A single glutamate on a helix of the target, a globin from Paracoccaceae, takes hydrogen bonds from both side chain and backbone in the CDR2 loop of the starting nanobody.

Target sequence: MSRPAEIPPPLHPDQVALIEASFTRVLRHKAALADLVYERYFALDPQARGLFPPDLTVQRAKVMQALTSIVRSLHSDADLSRLAEGLARSHQRFGLTGQQYQHMATAIIGALHDSLGAGLTDETRSSWQAAFDRLLPMVSDAQARLDGAD

Starting nanobody: DVQLVESGGGLVQPGGSLRLSCAASGFTFSEYPMGWFRQAPGKEREFIGAITPLFGFTFYAVSEWGRFTISRDNSKNTLYLQMNSLRPEDTAVYYCAAVFEGYITSPEDYDYWGQGTLVTVSS

Co-folded model of the target and the binder:
Amino acid sequence: MSRPAEIPPPLHPDQVALIEASFTRVLRHKAALADLVYERYFALDPQARGLFPPDLTVQRAKVMQALTSIVRSLHSDADLSRLAEGLARSHQRFGLTGQQYQHMATAIIGALHDSLGAGLTDETRSSWQAAFDRLLPMVSDAQARLDGAD
Amino acid sequence: DVQLVESGGGLVQPGGSLRLSCAASGFTFSEYPMGWFRQAPGKEREFIGAITPLFGFTFYAVSEWGRFTISRDNSKNTLYLQMNSLRPEDTAVYYCAAVFEGYITSPEDYDYWGQGTLVTVSS
Repeated sequence: MSRPAEIPPPLHPDQVALIEASFTRVLRHKAALADLVYERYFALDPQARGLFPPDLTVQRAKVMQALTSIVRSLHSDADLSRLAEGLARSHQRFGLTGQQYQHMATAIIGALHDSLGAGLTDETRSSWQAAFDRLLPMVSDAQARLDGAD
Repeated sequence: DVQLVESGGGLVQPGGSLRLSCAASGFTFSEYPMGWFRQAPGKEREFIGAITPLFGFTFYAVSEWGRFTISRDNSKNTLYLQMNSLRPEDTAVYYCAAVFEGYITSPEDYDYWGQGTLVTVSS
């Protein structure tokens, strides 16, 4: 594509609040959200398992750190853009595709559902989806820039 | 039993300041967004702003207000509204409210409301 992908409008305050409240509740439960994320991710993309070590301790911590950073950044396009650049840089050596990022977003939303059950309302789930719909094009654009600079 | 109790209202001269407090009990305060609303006589309830539970981000109905600041102290289960440069049109009953599920900008989505505290701005 010769032009950057169109960025959706910023999230509405209602969406940010729904996302932050649901994330706060997940953090207070002792469920291993990161385990659920990777379980769902590998079900969606079994071939991805070979990109990860057998022991996922580091990866579990990293996905939780990334989720916290995403939620913290949703109120600000500048913060979200910086996060997207950081994600692209930290994953540069893996050559990840947009589909792999989408599978991870799907896995995260599924894991939130596993953890919260009825507490993940349709409105909250769609708010999380809107957050990823905004973030992932930014990551892809940042990744394209890094690949071109090499 | 969820309970929200506002305090700090009263009579203030134009240009003055008031700090309203909202003491919360009966739920895990730190998990939910909180909002401030006001209602002048004969008018509909007006959204002032809201604050998120984890990072404390604030959203205000009027971006140019600058006169009102919402904060929360999760360790004290207390929500605050700092009001500066008060004007007669700020005269209203002020309500705090909690939303468990729903939109922070929609009054009908707030599950629990305080009884309100009257703020009168008059010379």

That glutamate is target E20, with each chain numbered sequentially rather than by an antibody scheme. Nearby, the binder's CDR3 meets target D14, and its CDR1 reaches target R25 and R28. All structures and binding outcomes here come from computation, not measurement. Each candidate is made from the best design so far, called the reference.

## Candidate 1: E101Y

Does E101Y reduce how well the binder holds the target?

Result: No, the predicted hold becomes firmer, and this candidate becomes the reference. In CDR3, E101 forms a salt bridge with target R25, whereas tyrosine packs against that arginine. An exposed salt bridge competes with water, so a ring lying against the arginine may be worth more.

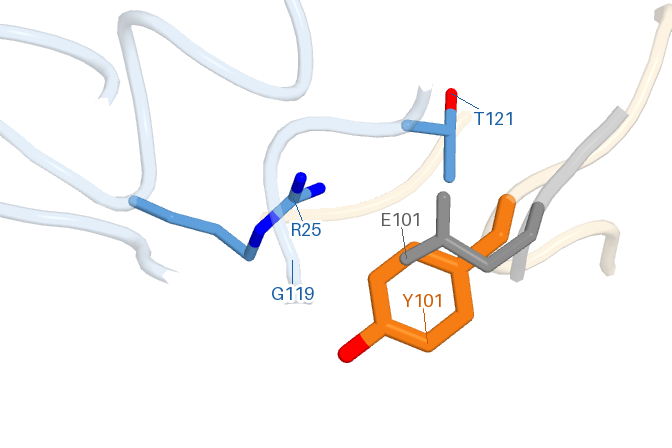
E101Y near target R25, G119 and T121, with the old side chain gray, the new one orange and target residues blue. These views use one predicted model apiece and draw its polar contacts as dashes; the text follows the consensus of the predictions, so the two can differ.

## Candidate 2: Y103W

Relative to the reference, is the Y103W variant a tighter or a looser binder?

Result: Far looser, by prediction. Either ring at this CDR3 position rests against target D14, L18 and E123, so the contacts do not explain the loss. Tryptophan's bulk or its lack of a hydroxyl may matter.

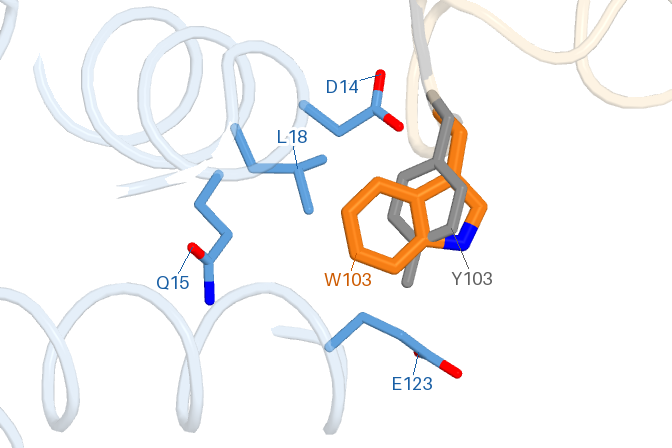
Y103W beside target D14, Q15, L18 and E123.

## Candidate 3: P33W and T105R

Imagine the reference with only P33W and T105R added. How does its affinity compare?

Result: Predicted affinity is much lower. In the reference, CDR1's P33 touches target A21, and CDR3's T105 hydrogen-bonds to target D14 through backbone and side chain. The candidate cannot be placed reliably on the target. Either large replacement might crowd a close fit.

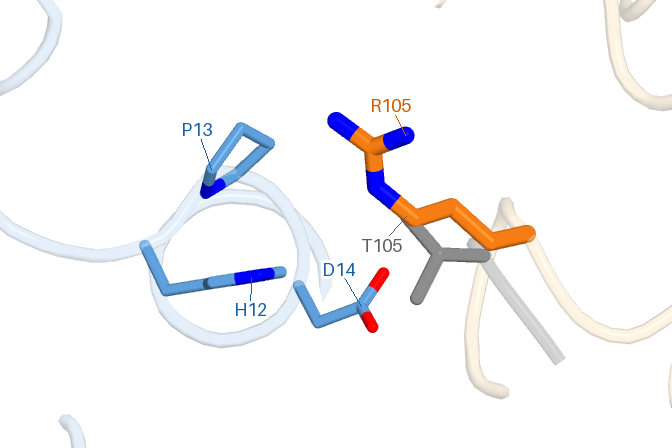
T105R beside target H12, P13 and D14.

## Candidate 4: F55E and Y103H

Do F55E and Y103H weaken the binder's hold?

Result: Yes, the predicted hold is greatly reduced. F55 in CDR2 ordinarily lies against target E20, T68, V71 and R72. No dependable binding mode emerges, but glutamate could be repelled by target E20, and histidine may cover target L18 less well than tyrosine does.

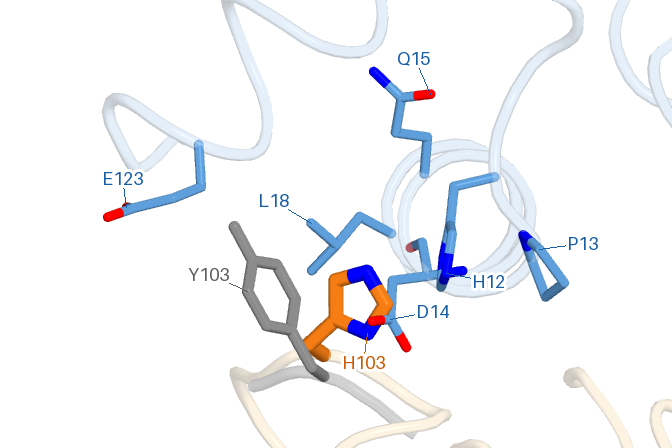
Y103H, laid onto the earlier design's pose, near target D14, L18 and E123.

## Candidate 5: F55I and F57W

Is binding tighter or looser with F55I and F57W?

Result: Much looser in the model. These CDR2 phenylalanines both touch target R72, and F57 also reaches target H75. The replacements are still hydrophobic, yet their placement is uncertain. Shape may therefore matter here, although neither mutation can be blamed alone.

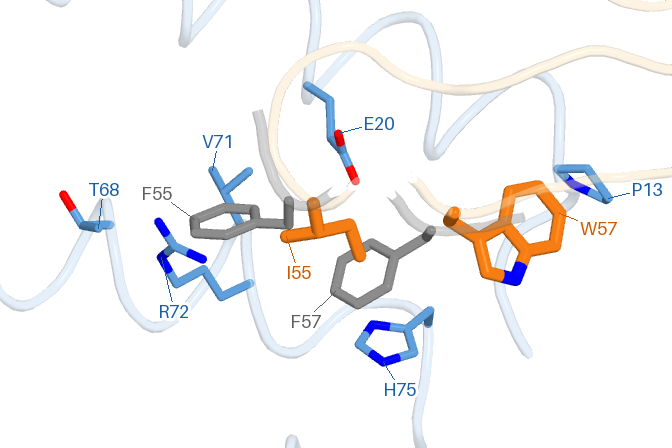
F55I and F57W near target E20, V71, R72 and H75.

## Candidate 6: F55T and T105H

Suppose the reference acquires F55T and T105H. What happens to affinity?

Result: Computed affinity falls sharply. With no trustworthy geometry, the reasons are inferences: threonine offers less surface than F55 for covering target V71 and R72, and histidine may not reproduce the short hydrogen bond from binder T105 to target D14.

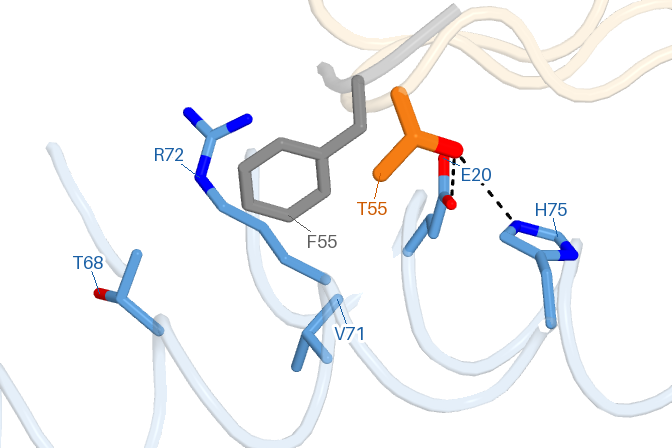
F55T near target E20, T68, V71 and R72.

## Candidate 7: L54Q and T105N

Do L54Q and T105N loosen the grip on the target?

Result: Yes, the predicted grip is far weaker. In the reference, CDR2's L54 sits against target E20 and F23. The new contacts are unresolved, but glutamine may sacrifice that nonpolar packing, while asparagine may disturb the bonds to target D14.

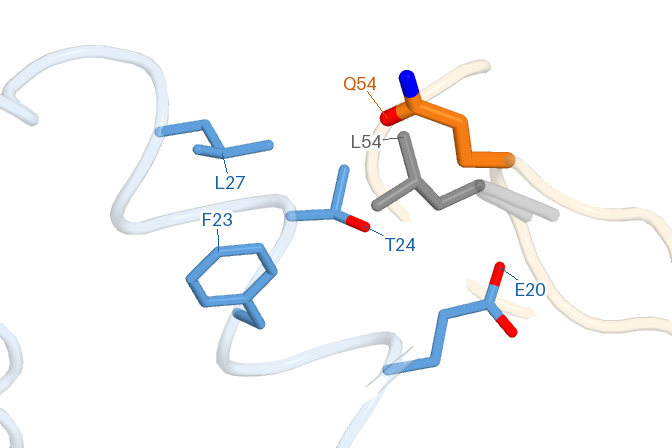
L54Q beside target E20, F23, T24 and L27.

## Candidate 8: G102S and Y103I

Does combining G102S with Y103I give a tighter or a looser binder?

Result: A far looser one is predicted. In CDR3, G102 only grazes target L18, which Y103 packs against. The candidate settles into no convincing arrangement. Serine may restrict a loop shape that glycine permits, or isoleucine may lack tyrosine's reach.

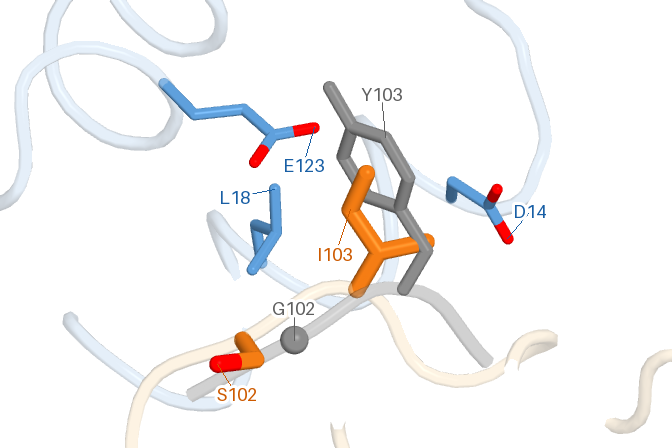
G102S and Y103I near target D14, L18 and E123.

## Candidate 9: L54N

Imagine changing the reference by L54N alone. How does affinity compare?

Result: Modelled affinity is much lower. Asparagine keeps the backbone hydrogen bond and packing with target E20 but loses leucine's contact with target F23. This suggests that the nonpolar side chain contributes in its own right, and that L54Q could account for some of the loss in candidate 7.

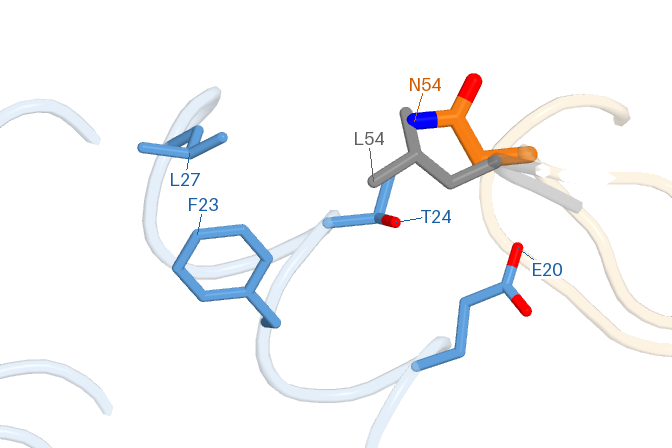
L54N beside target E20, F23, T24 and L27.

## Candidate 10: F57R and P107R

Do F57R and P107R reduce the binder's hold?

Result: No, the predicted hold is firmer, and both mutations join the reference. R57 still packs against target H75, and it replaces phenylalanine's packing on target R72 with a hydrogen bond to that residue's backbone. Position 107 in CDR3 makes no lasting target contact before or after. The new bond is a plausible cause, but neither mutation is tested alone.

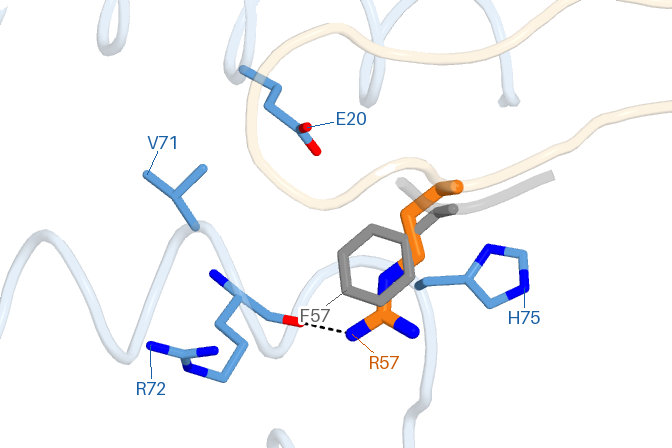
F57R near target E20, V71, R72 and H75.

## Candidate 11: S30E and Y101H

Is the variant with S30E and Y101H tighter or looser than the reference?

Result: Neither; predicted affinity is about the same, and the reference stays. In CDR1, E30 makes a salt bridge with target R28 where serine makes a hydrogen bond. Meanwhile, H101 gives up tyrosine's packing on target R25 and T121. A gain may offset a loss, or both may matter little.

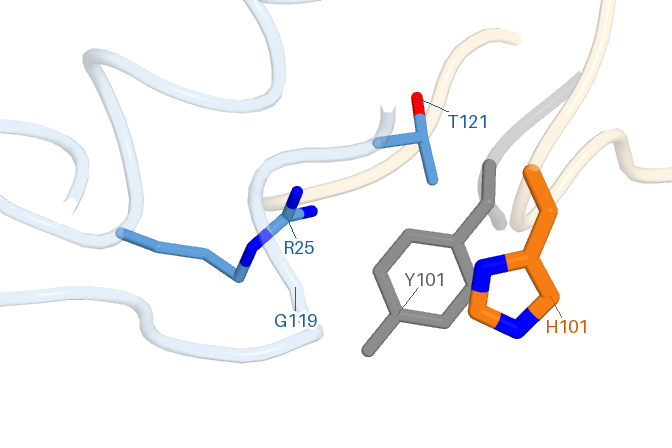
Y101H near target R25, G119 and T121.

## Candidate 12: P53N and F100R

Picture a binder differing from the reference only by P53N and F100R. How does its affinity compare?

Result: Predicted affinity is higher, making this the new reference. In CDR2, P53 rests on target E20 and A21. Asparagine keeps the A21 packing and adds hydrogen bonds to the A21 backbone and to target T24, which proline's side chain cannot form.

In CDR3, F100 hardly reaches target R25, while R100 brings a like charge close to it, normally a liability. Elsewhere, binder P33 gains packing on target A17, while binder E31 and Y101 lose packing on target R25 and T121, respectively. The asparagine's bonds may drive the improvement, but the pairing leaves that unproven.

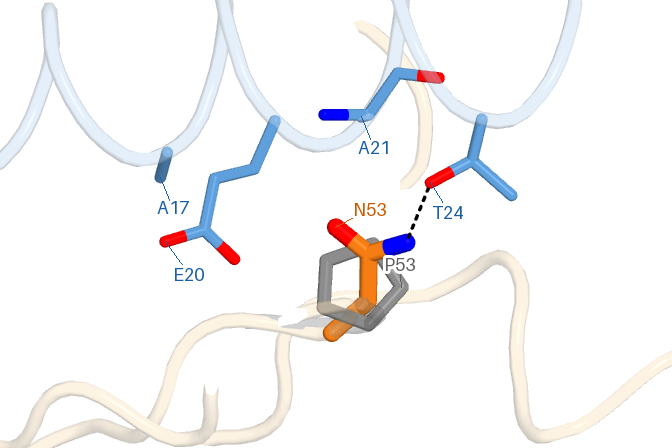
P53N beside target A17, E20, A21 and T24.

## Candidate 13: R57S and Y101T

Do R57S and Y101T weaken the hold?

Result: Yes, the computed hold is reduced. S57 retains packing and a hydrogen bond with target H75 but loses the bond to the target R72 backbone. T101 merely brushes target L18 and R25. Binder L54 gains packing on target F23, and binder E31 loses packing on target R28. Both new side chains may be too short.

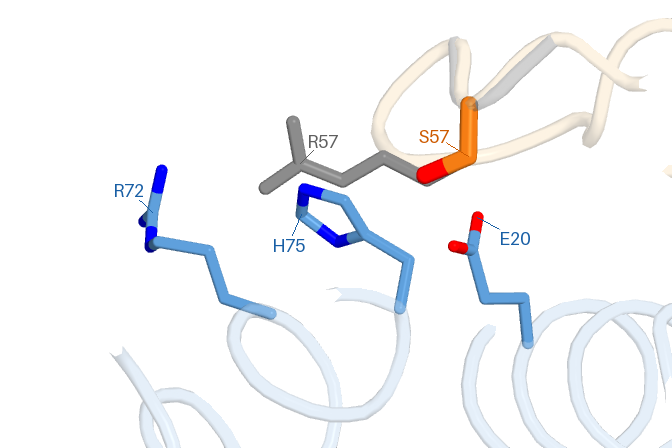
R57S near target E20, R72 and H75.

## Candidate 14: R57S

With R57S alone, is binding tighter or looser?

Result: Looser, by prediction. Serine still touches target H75, but arginine's hydrogen bonds to H75 and the target R72 backbone are both absent. Renewed contact between binder L54 and target F23 does not make up the difference. R57S thus carries a cost even with Y101 intact, probably because serine lacks arginine's reach.

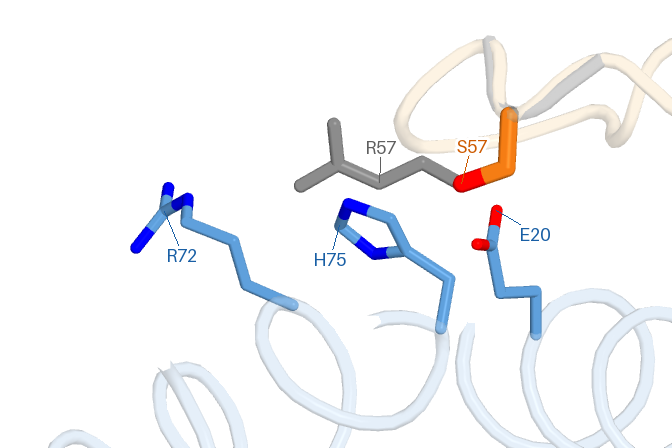
R57S beside target E20, R72 and H75.

## Candidate 15: P33F

Suppose P33F is the only mutation. How does affinity compare with the reference?

Result: Expected affinity is far lower. Binder P33 fits against target A17 and A21, and the phenylalanine variant has no reliable position on the target. These small alanines probably let the helix approach too closely for a large ring, which also fits the candidate containing P33W.

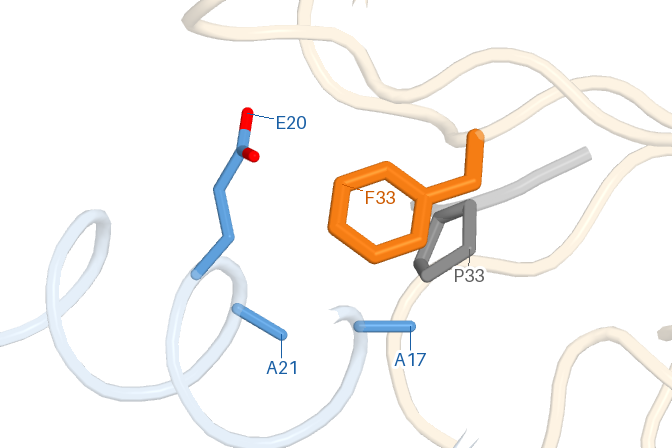
P33F beside target A17, E20 and A21.

## What this target wants

The best design is candidate 12, which carries P53N, F57R, F100R, E101Y and P107R. Its interface is modelled with confidence, and it is predicted to bind far better than the start.

Final sequence: DVQLVESGGGLVQPGGSLRLSCAASGFTFSEYPMGWFRQAPGKEREFIGAITNLFGRTFYAVSEWGRFTISRDNSKNTLYLQMNSLRPEDTAVYYCAAVRYGYITSREDYDYWGQGTLVTVSS

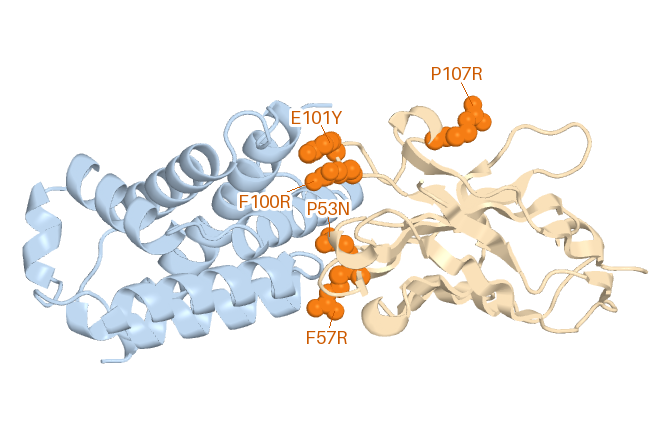
The final complex, with the target pale blue, the binder pale orange and side chains that differ from the start as orange spheres.

The predictions favor hydrogen bonds around two target acids: E20, held by binder T52 and the backbones of L54 and F55, and D14, held by binder T105 and the I104 backbone. Around these, they favor a compact binder residue at 33, nonpolar leucine at 54 and tyrosine at 103. F55 and T105 also appear worth keeping, though they are changed only in pairs.

Toward the edges, the favored design has a small amide at 53 for target A21 and T24, a long hydrogen-bond donor at 57 for target R72 and H75, tyrosine at 101 against target R25, and glutamate at 31 paired with target R28. Binder R100 and R107 have no separately shown benefit. The predictions argue against large rings at 33, polar amides at 54, serine at 57 and tryptophan at 103.